User: The target is a bacterial NERD domain-containing protein, possibly just one domain of it: MDYFEGVVATLLEFEGYWVNRSFKVELTIEDKRSIGLPCMPRVELDLLAYCAAKNEIIVFEVKSYLDSPGVKLKDISEKHDVPKGRYKLFTSERYREVVFGRLRQELMLRGMANSKTIFTLGLAAGKVYQGKSKDVEMVMRNSGWRYISPEEIKLCVMAFADEGYENDPTVIAAKILTRDTQKQ
The starting design is a 71-residue minibinder: MSEFEELSEEELEEAIKELEELVKSAESVDDEDLKEIVKIALNFVKESAEFAGSGRRVIRYLKRQIRKKQQ

Structure prediction before any mutation:
Amino acid sequence: MDYFEGVVATLLEFEGYWVNRSFKVELTIEDKRSIGLPCMPRVELDLLAYCAAKNEIIVFEVKSYLDSPGVKLKDISEKHDVPKGRYKLFTSERYREVVFGRLRQELMLRGMANSKTIFTLGLAAGKVYQGKSKDVEMVMRNSGWRYISPEEIKLCVMAFADEGYENDPTVIAAKILTRDTQKQ
Amino acid sequence: MSEFEELSEEELEEAIKELEELVKSAESVDDEDLKEIVKIALNFVKESAEFAGSGRRVIRYLKRQIRKKQQ
Repeated sequence: MDYFEGVVATLLEFEGYWVNRSFKVELTIEDKRSIGLPCMPRVELDLLAYCAAKNEIIVFEVKSYLDSPGVKLKDISEKHDVPKGRYKLFTSERYREVVFGRLRQELMLRGMANSKTIFTLGLAAGKVYQGKSKDVEMVMRNSGWRYISPEEIKLCVMAFADEGYENDPTVIAAKILTRDTQKQ
Repeated sequence: MSEFEELSEEELEEAIKELEELVKSAESVDDEDLKEIVKIALNFVKESAEFAGSGRRVIRYLKRQIRKKQQ
């Protein structure tokens, strides 16, 4: 069970987003060949965050605080014409265009998007390598993409731990994760 | 009441019914984009029924938009 994705999903829901987890996108054979990955498996998207007010879907990549050494600035900020690495949606415009195109088609078949729906990117980072979260924030902001920093996640977990209602599994997980930091 | 309260199966069914009623109410509104957004929201909830969330905020937003356009 991925409790970290649950924390990020709850944060987004608190901000008024409707969140789907672990959405899978099947690319055509032609699409896979066009991006140089003919044998790739189905694309798994960590979170889809829907905002009705903007008719916008943010595709979120979620990187846990357990994923040592954390998000590396170089890996998220480099650019690749031929898709490679862990952050292909952020680093390869070709890959992003193909994936977003298929995602739109699949969501429109389900009535969950239309031709005006805006697709964009988000990154939720539990840990950033060498403390460069502000540099990552700048890269994401300059690209027009949503960024949820380790500091934002920590503040949100602390707020979840202060909730008095304990039936929410995410609130229970937040209380467990912050138990030692609240002892005095 | 916690703001992080998840939708139960009964509350999810009620939210779907409320969204279906909003789709009907939106038929009287002269705003085709709003009509489509309400339908998208309904289908998103139906397709995400197994993922609990605070969908009440989306419903409240849509109710406000429809009421503004009906006045």
Where do they meet?

Model: Every structure and binding outcome here is a computational prediction, and none comes from an assay. Binder helix 2 lays I40, F44 and V45 across a largely hydrophobic patch including target W18, Y50 and M112, while its D33, E36 and N43 make polar contacts with target loop residues K116, N114 and G111. Binder helix 3 reaches target E13, F14, A52 and A53.

User: What does F4->L + L19->F do to the binder?

Model: Predicted affinity is lower than for the starting design. In binder helix 1, F4 only grazes target D168, while L19 rests against target W18. The variant has no reliable pose, so neither substitution can be singled out.

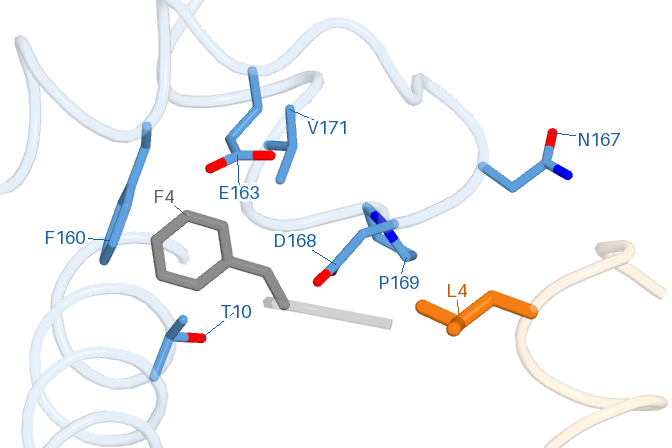
F4->L overlaid on the earlier pose near target D168 and P169, with the old side chain gray, the new one orange and target residues blue. These views use one predicted model apiece and draw its polar contacts as dashes; the text goes by what most predictions agree on, which may be fewer bonds.

User: What about S2->Q + F44->N?

Model: This design ranks lower and cannot be placed confidently. Binder S2 has no steady contact, but F44 sits among target N20, Y50, I57 and M112. Trading that ring for a small polar amide is the likelier cause.

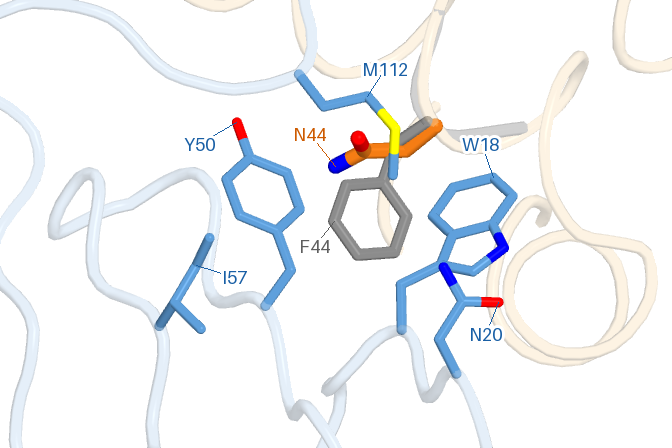
F44->N overlaid on the earlier pose, among target N20, Y50, I57 and M112.

User: And F4->E + S48->A + S54->Y?

Model: The modelled interaction gets weaker. Binder S48 originally hydrogen-bonds to target N20, and binder S54 to the backbone of target E13. Losing those serines may matter, but the new geometry is too uncertain to tell.

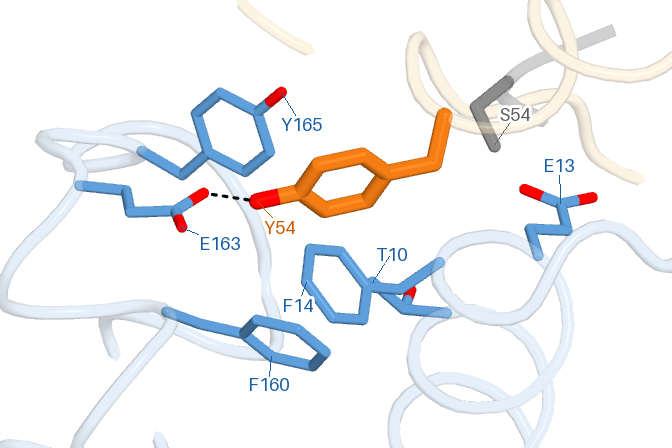
S54->Y near target T10, E13 and F14.

User: How does S54->K + Y61->F fare?

Model: It comes out behind in the prediction. Binder helix 3 loses the serine bonded to target E13 and the hydroxyl of the ring lying against target A52 and A53. Without a dependable pose, the cause stays open.

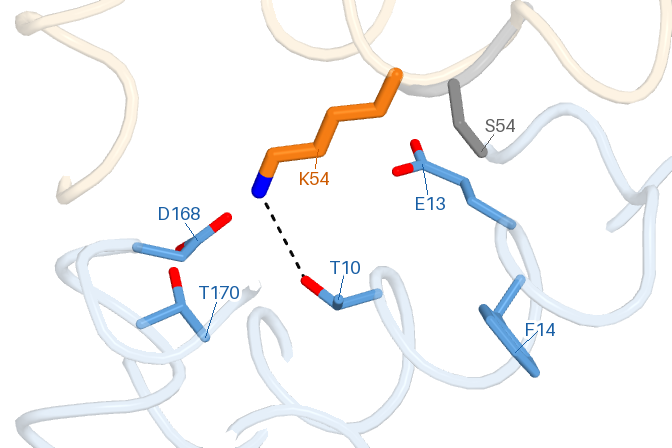
S54->K near target E13, F14 and D168.

User: What happens with E36->R + F51->Q?

Model: The pair is predicted to impair binding, so the start remains the running best. Binder E36 hydrogen-bonds to target N114, whereas binder F51 has no steady partner. Reversing the charge near target K116 could be unfavorable, though no clear pose emerges.

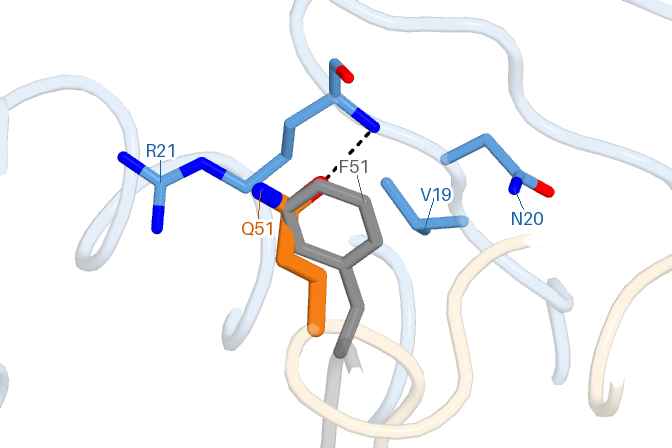
F51->Q near target V19, N20 and R21.

User: And E50->R + Y61->W?

Model: Predicted affinity is higher, making this the running best. In the binder loop, E50 has no steady contact, but R50 hydrogen-bonds to target T10 and forms a salt bridge with target E13, despite the like charge of target R21 nearby. Binder W61 keeps tyrosine's contacts with target A52 and A53. The new loop contacts plausibly help, although neither substitution is tested alone.

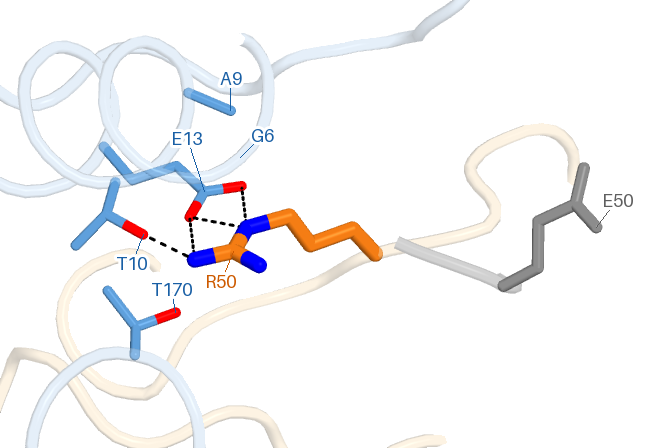
E50->R near target T10 and E13, with the old binder overlaid on the new pose.

User: What about L7->K + N43->A + S54->I?

Model: The ranking is essentially unchanged, and the running best stays. Binder K7 just brushes target N167. Binder A43 gives up a hydrogen bond to the target G111 backbone but touches G111 and M112, while binder I54 lies against target E13 and F14 without serine's hydrogen bond. Nonpolar contact may offset the lost bonds.

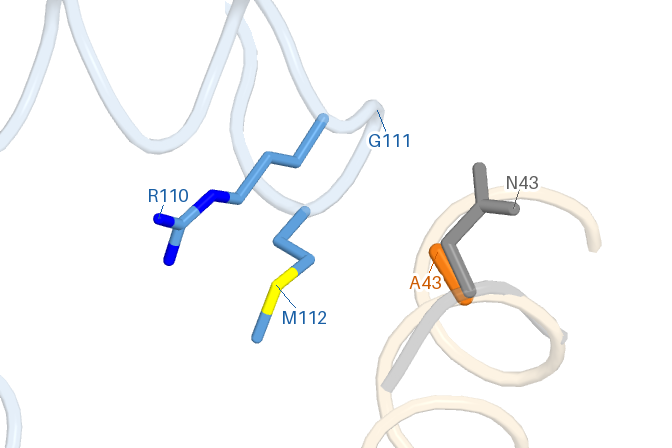
N43->A beside target R110, G111 and M112.

User: How does I37->L + V58->G compare?

Model: It ranks higher and becomes the running best. Binder L37 keeps isoleucine's contact with target N55 but not target A52, and binder G58 hardly reaches target W18, which valine leans on. Binder L19 also leaves that tryptophan. These losses do not explain the gain.

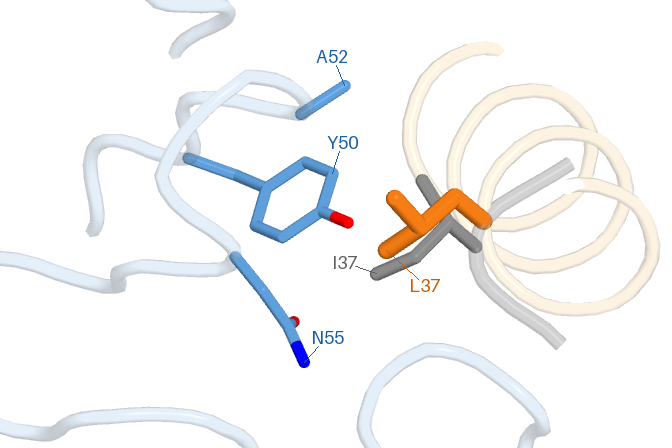
I37->L beside target Y50, A52 and N55.

User: What does L37->N + G55->F do?

Model: The modelled interaction gets much weaker. Binder N37 swaps contact with target N55 for hydrogen bonds to target Y50 and the A52 backbone. Binder F55 presses against target W18, where glycine makes a backbone hydrogen bond, and binder R50 loses its bond to target T10. Burying an amide or crowding a close backbone approach could each be costly.

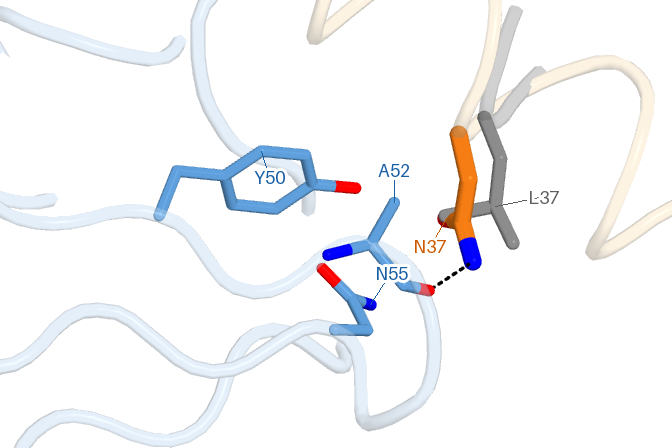
L37->N beside target Y50, A52 and N55.

User: And E36->R + A41->F?

Model: Predicted affinity is far lower, with no trustworthy pose. The binder again loses the glutamate bonded to target N114. Binder A41 already touches target W18, so phenylalanine may not fit there, though its share of the loss is unknown.

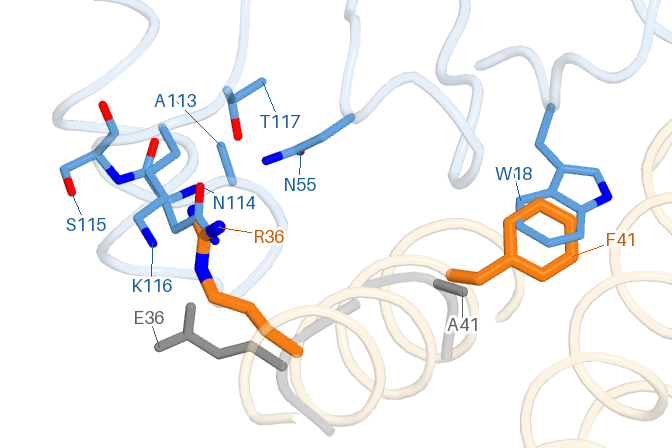
E36->R + A41->F overlaid on the earlier pose, near target W18, N114 and K116.

User: What about F4->M + S48->N?

Model: This design ranks lower. In the running best, binder F4 lies against target P169 and I172, but methionine finds no lasting contact. Binder N48 keeps the hydrogen bond to the target V19 backbone and loses the one to target N20, and binder F44 shifts from target V19 and L48 toward I57. Either substitution could contribute.

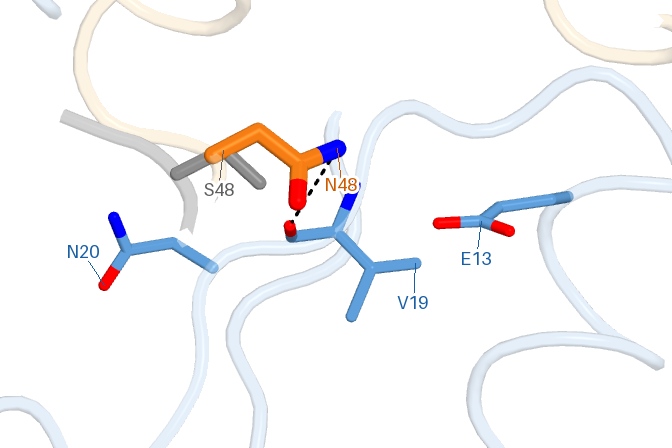
S48->N near target E13, V19 and N20.

User: How does F4->Y + I59->P fare?

Model: It comes out far behind in the prediction, and its placement is uncertain. Binder I59 contacts target W18 from helix 3, which proline probably distorts because it lacks a backbone amide hydrogen. The added hydroxyl at binder position 4 might also suit target P169 and I172 poorly.

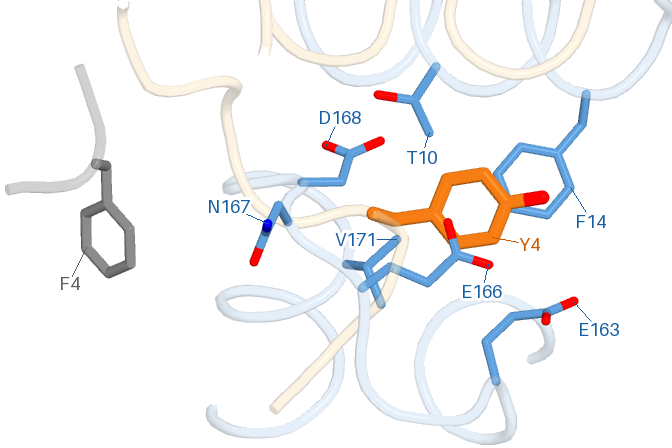
F4->Y overlaid on the earlier pose, near target F14, D168 and V171.

User: And F51->I + S54->K + R57->F?

Model: Together they are predicted to impair binding. Binder I51 still touches target W18, and binder position 57 moves from target F14 to G16. Binder K54 stays against target F14 but lacks serine's hydrogen bonds to target E13 and D168. That may contribute, although the earlier design with isoleucine here holds its rank without a hydroxyl.

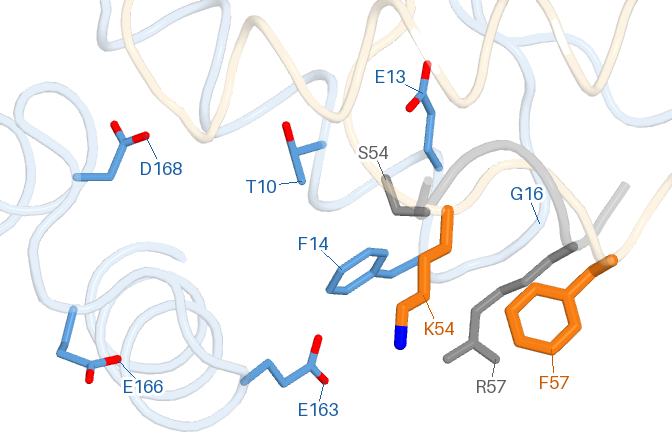
S54->K + R57->F near target E13, F14, G16 and D168.

User: What happens with D33->S + E36->Y?

Model: Predicted affinity is much lower. Binder S33 loses aspartate's salt bridge to target K116, and binder Y36 only skims target N114, glutamate's hydrogen-bond partner. This suggests that the acidic pair helps anchor helix 2.

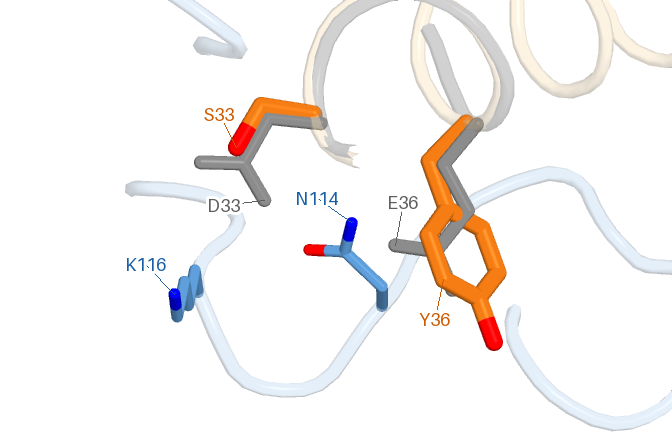
D33->S + E36->Y beside target N114 and K116.

User: What about E47->Q + R50->H + G53->A?

Model: The modelled interaction gets stronger, and this becomes the running best. Binder Q47 stays against target M112 and adds a backbone hydrogen bond to target N20. Binder H50 gives up arginine's salt bridges to target E13 and D168, but keeps a hydrogen bond to target T10 and nestles against target M1, G6 and A9. A compact, mostly neutral ring may fit better and avoid repulsion from target R21. Binder position 53 has no steady contact either way, and the credit cannot be divided.

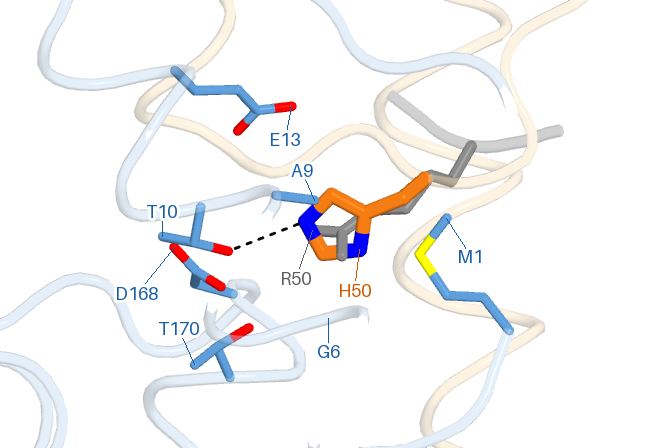
R50->H among target M1, G6, A9 and T10.

User: Which design is best overall?

Model: The one carrying I37->L + E47->Q + R50->H (following E50->R) + G53->A + V58->G + Y61->W. It ranks far higher than the start and has a confidently predicted interface: MSEFEELSEEELEEAIKELEELVKSAESVDDEDLKELVKIALNFVKQSAHFAASGRRGIRWLKRQIRKKQQ

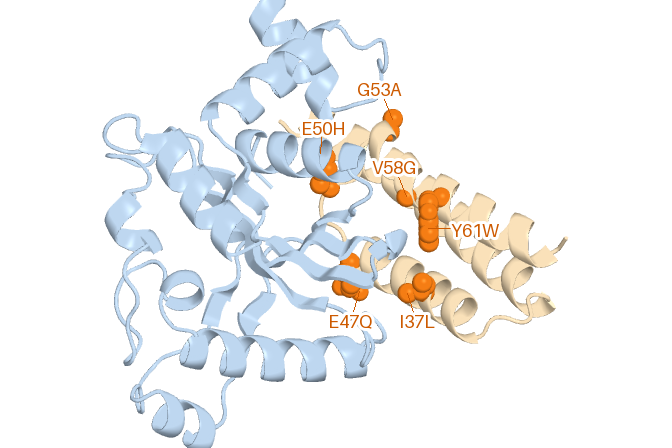
The whole final complex, with the target pale blue, the binder pale orange and side chains that differ from the start as orange spheres.

User: What does this target want from a binder?

Model: The predictions favor a hydrophobic center, with binder I40 and aromatic F44 against target Y50 and M112, and binder A41, V45, F51 and I59 around target W18. Beside it they favor aliphatic L37 and aromatic F4 and W61 on the binder. The preferred polar contacts come from acidic binder D33 and E36 facing target K116 and N114, binder Q47 and S48 along target N20 and V19, and binder H50 at target T10.

Because the substitutions come in groups, the cautions are inferences. On the binder, the predictions argue against polar amides at 37 and 44, bulky rings at 41 and 55, lysine or tyrosine at 54, proline in helix 3, and removal of the acids at 33 and 36.